# Designing a nanobody against an NTF2-family protein

The target is a nuclear transport factor 2 (NTF2) family protein from Bacteroidota, possibly one domain of it: MTDNEIKEQLDGMLTMVHNGEILEAIDKYYHDELVTQEGVNGEPLVGGKKAYLEGYKEFLENMSRVTTFKGTPGLTGVNVSTIGWELDFDNKLPQWGTVNFNELAVQEWKDGKIYRETYFYKPE

The starting binder is a nanobody: QVQLVESGGGLVQAGGSLRLSCAASGSIFRKFPVGWYRQAPGKQRELVAAISNGGSTEYADSVKGRFTLSRDNAKNTVYLQMNSLKPEDTAVYYCNVKSPRNYWGQGTQVTVSS

The two are predicted to dock like this:
Amino acid sequence: MTDNEIKEQLDGMLTMVHNGEILEAIDKYYHDELVTQEGVNGEPLVGGKKAYLEGYKEFLENMSRVTTFKGTPGLTGVNVSTIGWELDFDNKLPQWGTVNFNELAVQEWKDGKIYRETYFYKPE
Amino acid sequence: QVQLVESGGGLVQAGGSLRLSCAASGSIFRKFPVGWYRQAPGKQRELVAAISNGGSTEYADSVKGRFTLSRDNAKNTVYLQMNSLKPEDTAVYYCNVKSPRNYWGQGTQVTVSS
Repeated sequence: MTDNEIKEQLDGMLTMVHNGEILEAIDKYYHDELVTQEGVNGEPLVGGKKAYLEGYKEFLENMSRVTTFKGTPGLTGVNVSTIGWELDFDNKLPQWGTVNFNELAVQEWKDGKIYRETYFYKPE
Repeated sequence: QVQLVESGGGLVQAGGSLRLSCAASGSIFRKFPVGWYRQAPGKQRELVAAISNGGSTEYADSVKGRFTLSRDNAKNTVYLQMNSLKPEDTAVYYCNVKSPRNYWGQGTQVTVSS
């Protein structure tokens, strides 16, 4: 996919996320064989989109008060993109507390879908 | 194959101790809450110990005073120190990171004989 094609897909995806259609956006834009990875030194998790959706559904169900859930598209290249994620929310159960973080997702595209997503976190 | 690997389980006599470890790739333990769960045969999985991303810990009443959860950010590992073990603590123990990816390990068996 070209830079411009990826930008159009990301705009579509982030519009759905902004409207609260998060699981639907994942289902539409992510590859069935999705791979996720924490940083460059992490072991890839080869669980596919179905397992990712199940885990993400549980994650969303544990939210009680969402202050921020925002993705900002970054630079794009041939079959590569980035999104800066900002999350600020309370969990339903007190032992989990309030989560506030920023992460950078680096995405690799295959067959017109997000095939690999690698996550990086702000130091400290 | 998995992002989280539990270890340290085994067979121990009642009154004994075990230290469970949960190791992860990357720096996920600094950013997200972590929970230790256990599941005995025929029972539902239950939360036994939790650490928030801010470092506060909480424990189930059945393990309070006996179990201690700690985190080593340099090794990207959380530990569950289990003391004064009882036969009712027998279960498979799992760690879970409460991130959008909702990582779980494969579990480690703890068996406490009377």

Residues are numbered sequentially along each chain, without an antibody numbering scheme. The site spans target strands carrying E38, F101 and E103, helices carrying Y56, E58, F59 and W96, and loops that include Y121 to E124. The nanobody meets it with its three CDR loops and some framework. Every structure here, and every gain, loss or tie, is a computational estimate rather than a measurement.

Each variant is built on the running best and compared with it. Mutations are always in the binder.

## CDR1 and the flanks of CDR3

Problem: What does I28K+K98L do, adding a charge to CDR1 and removing one from CDR3?

Solution: It is predicted to impair binding. Binder I28 lies against target E38 and Y121, while K28 forms a salt bridge with E38 and touches target F101 and Y121. Binder L98 keeps the lysine's contact with target W96. However, the pose shifts and binder F32 loses target Y121. A new salt bridge does not guarantee a gain, though neither mutation can be blamed separately.

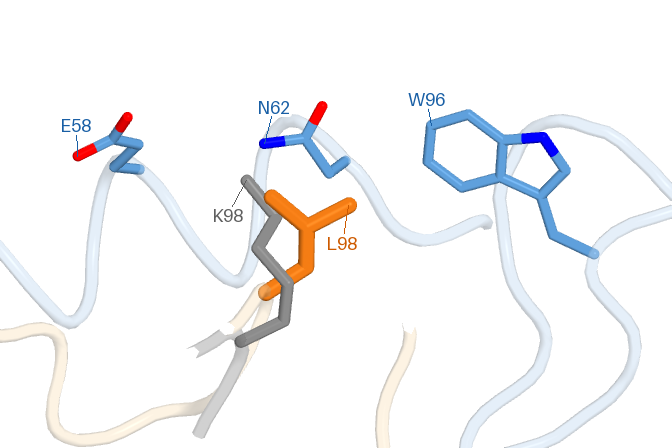
K98L near target E58, N62 and W96, with the old side chain gray, the new one orange and target residues blue. Only one of the repeated predictions is pictured each time, with dashes for its possible hydrogen bonds; the text counts only contacts that most of the models share.

Problem: How does G26P, which stiffens the start of CDR1, fare?

Solution: Predicted binding is essentially unchanged. The glycine only grazes target E38 and G42, and the proline makes no lasting contact. Binder K31 and F32 slip off target Y121 at no evident cost.

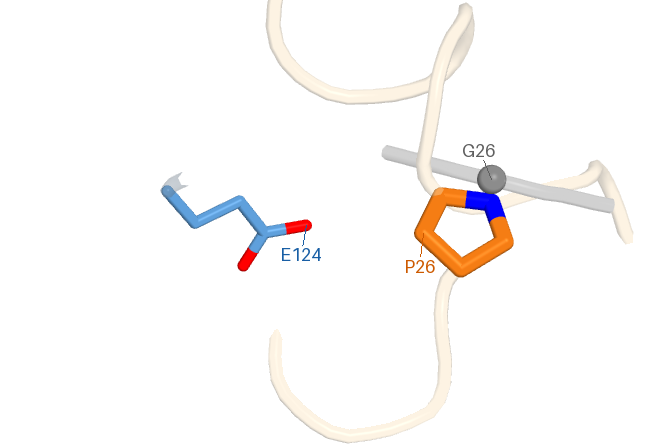
G26P with target E124, the old binder overlaid on the new pose.

Problem: What follows from N102V in CDR3?

Solution: It scores level with the running best. The asparagine touches target G55 and hydrogen-bonds to target E58, and valine does neither. New contacts, including binder F32 with target F59 and binder Y37 with target W96, may compensate.

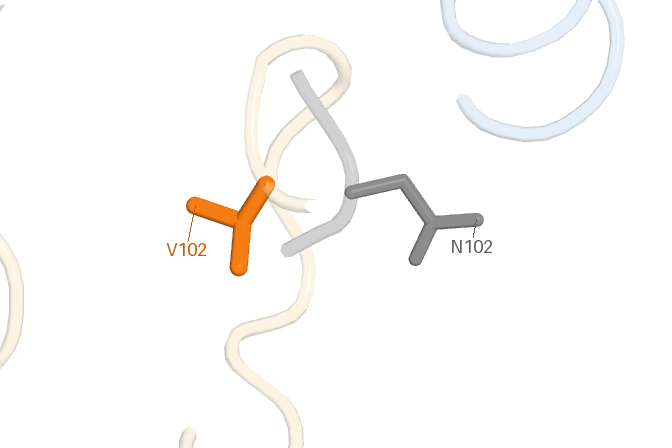
N102V, with no target residue close enough to be drawn.

Problem: And N53S+K98G, which shortens side chains in CDR2 and CDR3?

Solution: Predicted binding stays about the same. Binder position 53 remains at the fringe, near target T98. Glycine 98 gives up most of the contact with target W96, but binder Y37 picks up that ring, and binder W104 gains a hydrogen bond to target E58. The lysine appears dispensable.

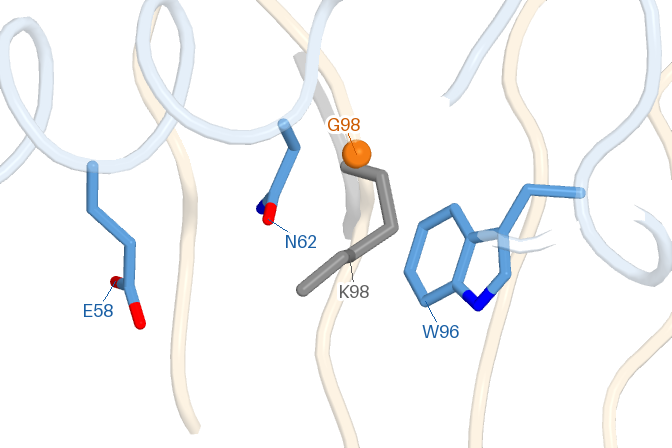
K98G near target E58, N62 and W96.

## The middle of CDR3

Problem: What happens with R101F+Y103D, which puts an aromatic ring and an acid into CDR3?

Solution: Predicted binding is greatly reduced, and no reliable complex emerges. In the starting design, binder R101 forms salt bridges with target E38 and E103, lies against target Y52 and Y119, and hydrogen-bonds to target Y121. Binder Y103 also hydrogen-bonds to target E38. The pair removes a positive charge and adds a negative one near these acids, a likely mismatch.

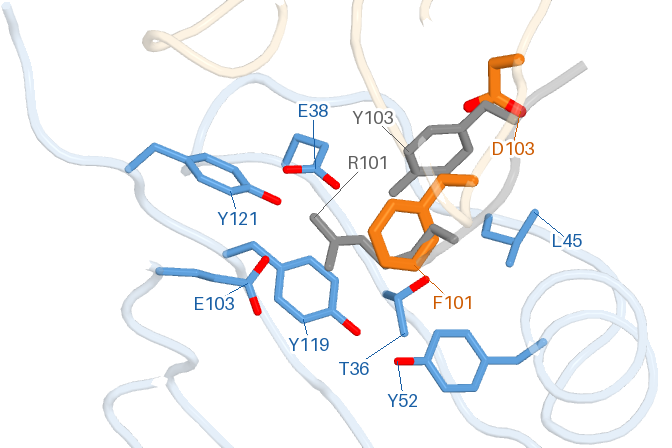
R101F+Y103D among target E38, L45, Y52, E103 and Y119.

Problem: What about N53L+R101K, with leucine in CDR2 and a different base in CDR3?

Solution: This variant scores far below the running best and cannot be placed dependably. Lysine keeps the charge but lacks arginine's flat guanidinium group, which can bridge acids and lie against aromatic rings. Binder N53 hardly meets the target, so R101K is the likelier cause, although it is not isolated.

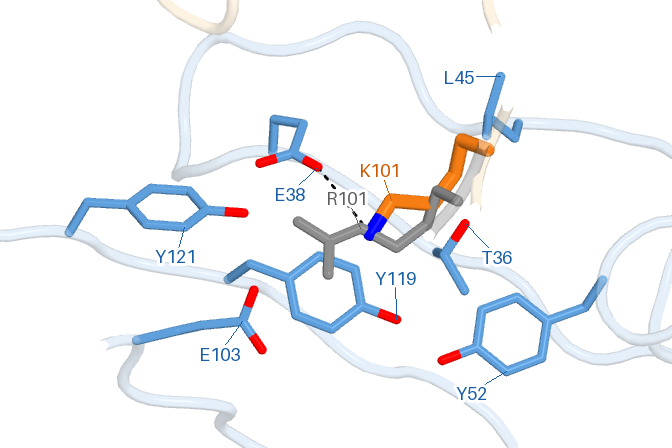
R101K among target E38, Y52, E103, Y119 and Y121.

Problem: What does R101F do alone?

Solution: It is predicted to impair binding severely, again leaving the pose uncertain. Phenylalanine might suit target Y52 and Y119, but it offers target E38 and E103 neither charge nor hydrogen bonds. Replacing this arginine is enough by itself to undo the modelled complex.

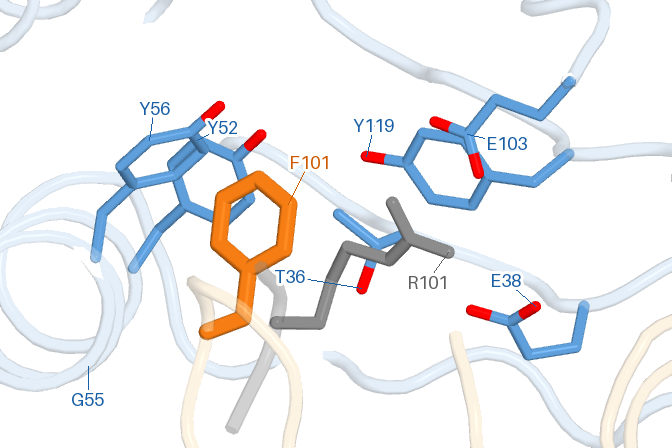
R101F overlaid on the earlier pose, near target E38, Y52, E103 and Y119.

## Around target Y121, E38 and W96

Problem: How does R30G+K31I, which removes both positive charges from CDR1, compare?

Solution: Predicted binding is improved. Glycine gives up the arginine's salt bridge to target E124. Binder K31 touches target Y121 and hydrogen-bonds to the backbone of target K122, whereas I31 nestles against target F101 and Y121. A hydrophobic side chain plausibly suits these rings better, though the mutations share the credit. Both are carried forward.

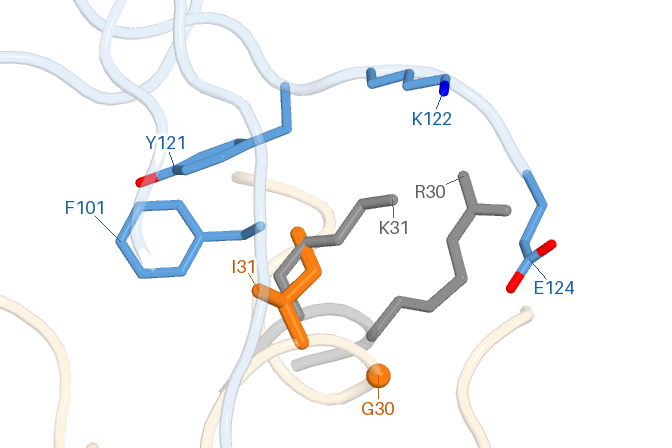
R30G+K31I beside target F101, Y121, K122 and E124.

Problem: What is the effect of Y103M, late in CDR3?

Solution: Predicted binding hardly moves, and the running best stays. Methionine loses the tyrosine's hydrogen bond to target E38 and its contact with target L45, but still rests against E38. Binder P100 gains a backbone hydrogen bond with target Y56. The tyrosine hydroxyl therefore seems optional.

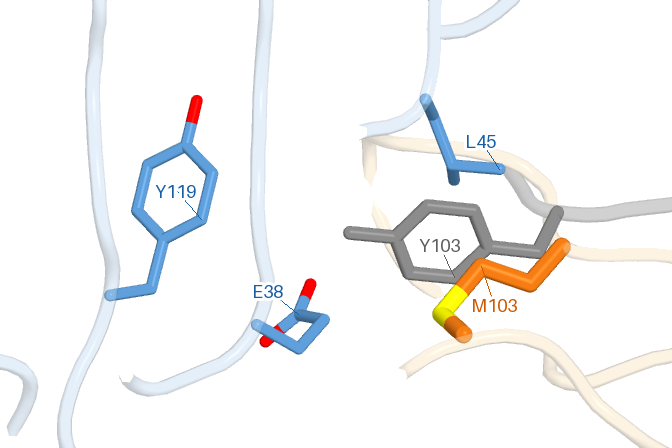
Y103M near target E38, L45 and Y119.

Problem: What comes of N53R+K98N, which adds a charge to CDR2 and removes one from CDR3?

Solution: The variant outperforms the running best in silico. Binder N98 keeps the contact with target W96 and adds a hydrogen bond to target N91, which a short amide is well suited to make. Binder R53 reaches beyond the asparagine's position near target T98, but only brushes target K122, E124 and nearby residues. In the framework, R45 gains a salt bridge with target E58, and L47 meets target L93. The gain cannot be split between the mutations, and both are kept.

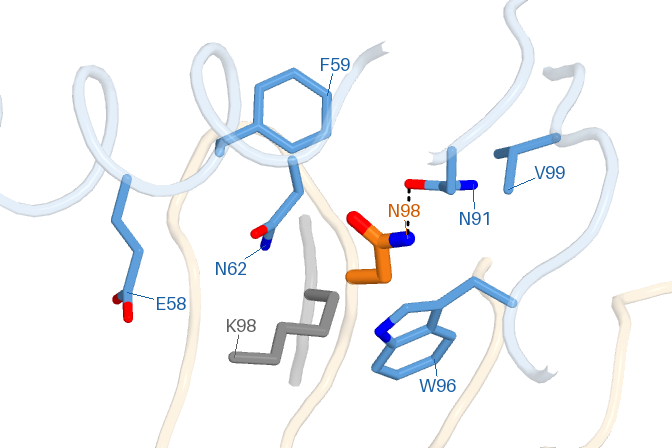
K98N among target F59, N62, N91 and W96.

Problem: What does S99G, a small change within CDR3, do?

Solution: Predicted binding falls sharply. Serine and glycine both merely skim target F59, so direct contacts do not explain it. Glycine may loosen the loop. Binder N98 picks up target N62, while framework Y37, R45 and L47 lose links to target W96, E58 and L93, respectively.

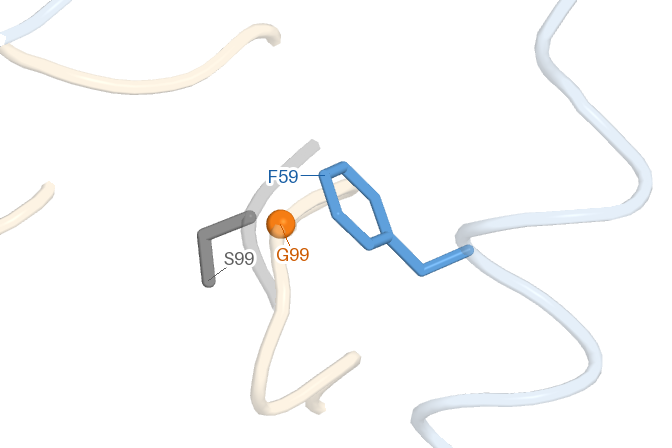
S99G beside target F59.

Problem: How does P33F+E58I, with hydrophobic replacements in CDR1 and CDR2, fare?

Solution: It underperforms badly in silico. Binder P33 fits against target W96 and V99, but F33 keeps only W96. Binder I58 retains the glutamate's contact with target Q95 and adds W96, yet binder Y37 loses that tryptophan. The new side chains may crowd an already occupied patch.

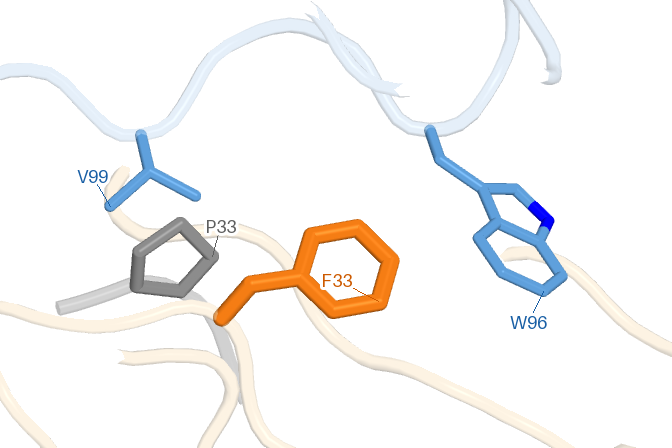
P33F beside target W96 and V99.

## CDR3 and its neighbours

Problem: What happens when F32W+R101I enlarges a CDR1 ring and puts a branched residue in CDR3?

Solution: The variant is predicted to bind far more weakly, with no trustworthy pose. Binder F32 normally sits against target F101 and Y121. Isoleucine cannot replace the salt bridges of binder R101, which may account for the whole loss, so little is learned about tryptophan.

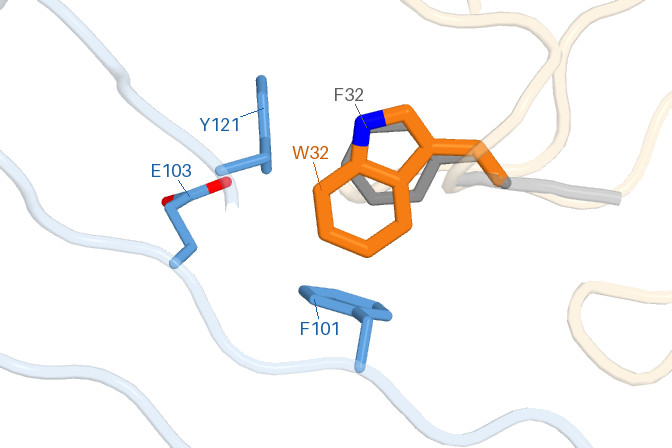
F32W overlaid on the earlier pose, near target F101, E103 and Y121.

Problem: And R101Y+N102M, at adjacent CDR3 positions?

Solution: Predicted binding drops steeply, and the binder's placement is again unresolved. Tyrosine can donate a hydrogen bond but brings no positive charge to target E38 and E103. Methionine cannot reproduce the asparagine's hydrogen bonds to target G55 and E58. Since N102V is tolerated in the starting design, losing the arginine probably matters more.

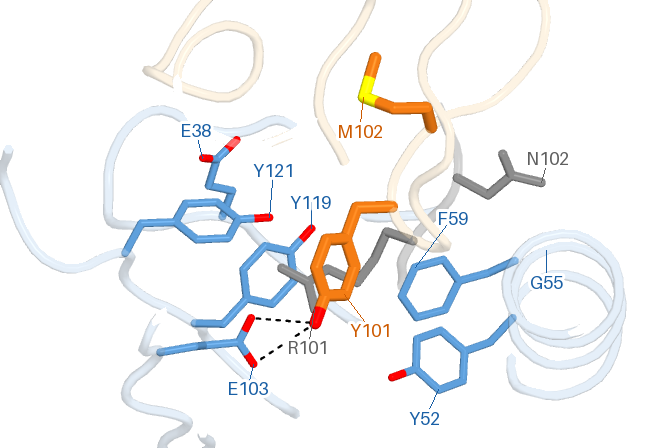
R101Y+N102M among target E38, Y52, G55 and E103.

Problem: What does the smaller, polar residue of Y103N do?

Solution: It scores well below the running best, a large loss. Unlike tyrosine, asparagine keeps no stable contact with target E38. Binder I28 also loses that residue, and the framework R45 salt bridge disappears. Given the result with methionine, reach and nonpolar bulk seem more useful here than hydrogen-bonding ability.

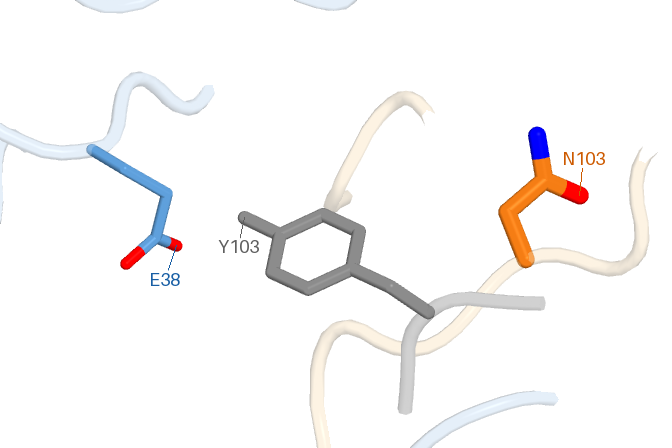
Y103N near target E38.

Problem: How about S99Y+Y103R, which places large side chains in CDR3?

Solution: It is predicted to impair binding greatly. Unlike the serine, binder Y99 hydrogen-bonds to target E38 and Y121. Binder R103 leaves E38 for target L45 and the V46 backbone. The pose shifts, costing binder P33 its contact with target V99 and binder Y37 its hydrogen bond to target W96. The new bonds apparently do not repay the rearrangement.

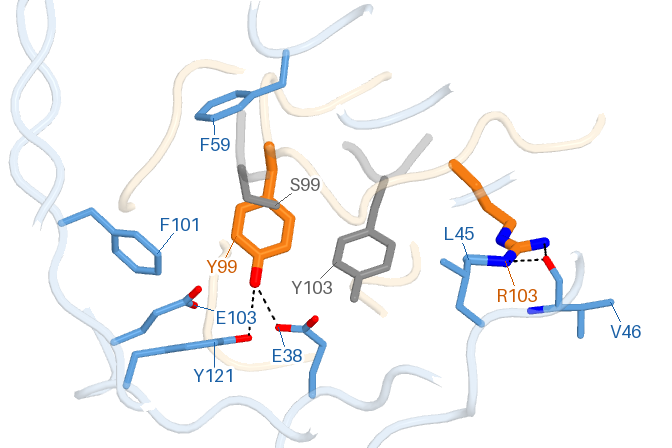
S99Y+Y103R among target E38, L45, V46, F101 and Y121.

## CDR1 and the target's loops

Problem: What does I31V, which trims one carbon from CDR1, do?

Solution: It is predicted to improve binding. In the running best, isoleucine touches target Y121, while valine meets both Y121 and P123. The smaller branched side chain probably fits this loop more closely. I31V is carried forward.

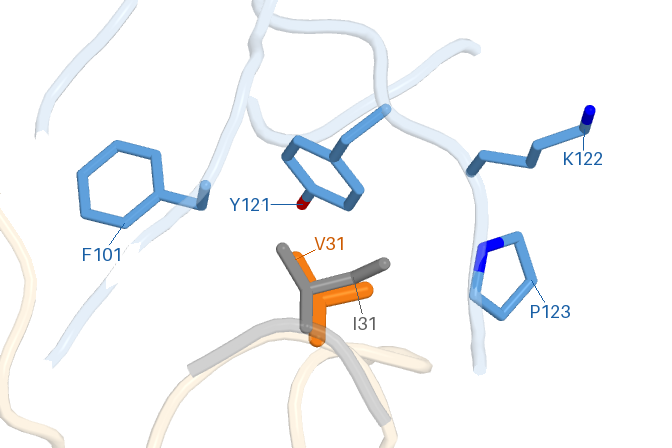
I31V near target F101, Y121, K122 and P123.

Problem: What follows from G30R+Y103G, restoring the CDR1 arginine and placing glycine in CDR3?

Solution: Predicted binding is much reduced. Binder G30 has by now formed a backbone hydrogen bond with target E124. Arginine loses it without recovering the original salt bridge. Binder G103 loses target E38, and several framework contacts go too. This resembles Y103N, so the cost of G30R itself is unclear.

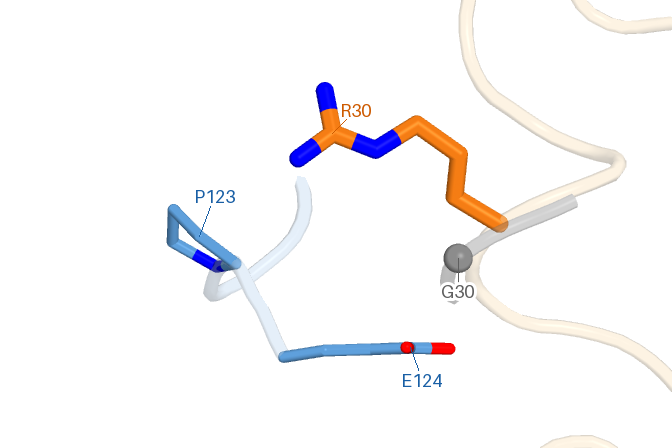
G30R near target P123 and E124.

Problem: What does P33K+N102R do, adding positive charges to CDR1 and CDR3?

Solution: It scores far below the running best. Binder K33 keeps target W96 and hydrogen-bonds to its backbone, but loses the proline's contact with target V99. Binder R102 drops the asparagine's hydrogen bonds and forms no salt bridge with nearby target E58. Binder Y103 also loses its hydrogen bond to target E38. Either mutation could be responsible.

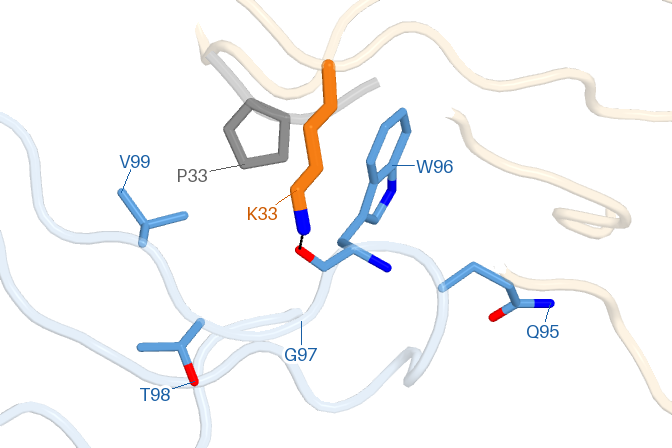
P33K near target Q95, W96 and V99.

## The whole interface

The best design carries R30G+K31V+N53R+K98N and is predicted to bind far better than the start, with a confidently modelled interface: QVQLVESGGGLVQAGGSLRLSCAASGSIFGVFPVGWYRQAPGKQRELVAAISRGGSTEYADSVKGRFTLSRDNAKNTVYLQMNSLKPEDTAVYYCNVNSPRNYWGQGTQVTVSS

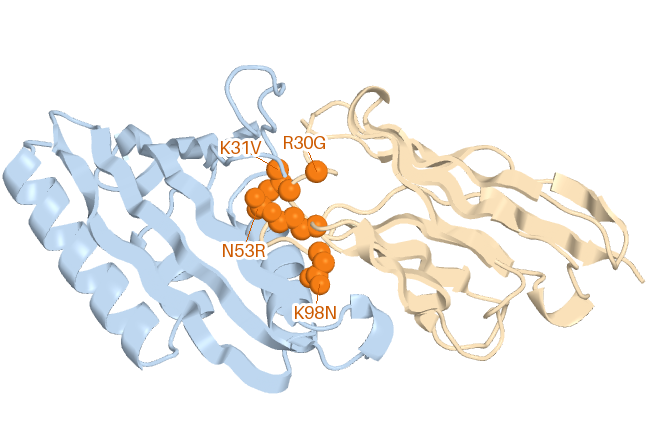
The final complex, with the target pale blue, the binder pale orange and side chains that differ from the start as orange spheres.

Above all, the predictions favor arginine at binder position 101, pairing with target E38 and E103 between Y52 and Y119. Every variant replacing it loses a reliable pose, even the one with lysine. Nearby, they favor serine at binder 99 and a long, largely nonpolar residue, tyrosine or methionine, at binder 103.

The target's aromatic patches are modelled to suit close-fitting nonpolar partners: binder V31 and F32 at target Y121, P100 at target Y56 and F59, and P33 with framework Y37 and L47 around target W96. Binder G30, R53 and N98 add polar links to target E124, K122 and N91, with R53 forming a salt bridge to E124 in the final model. Each of these three arrives in a pair, so its individual value is uncertain.

The predictions argue against glycine at binder 99, short side chains at 103 and, less certainly, large ones at 33. They also disfavor new contacts that come with a shifted pose or at the expense of the framework's hold on target W96 and E58.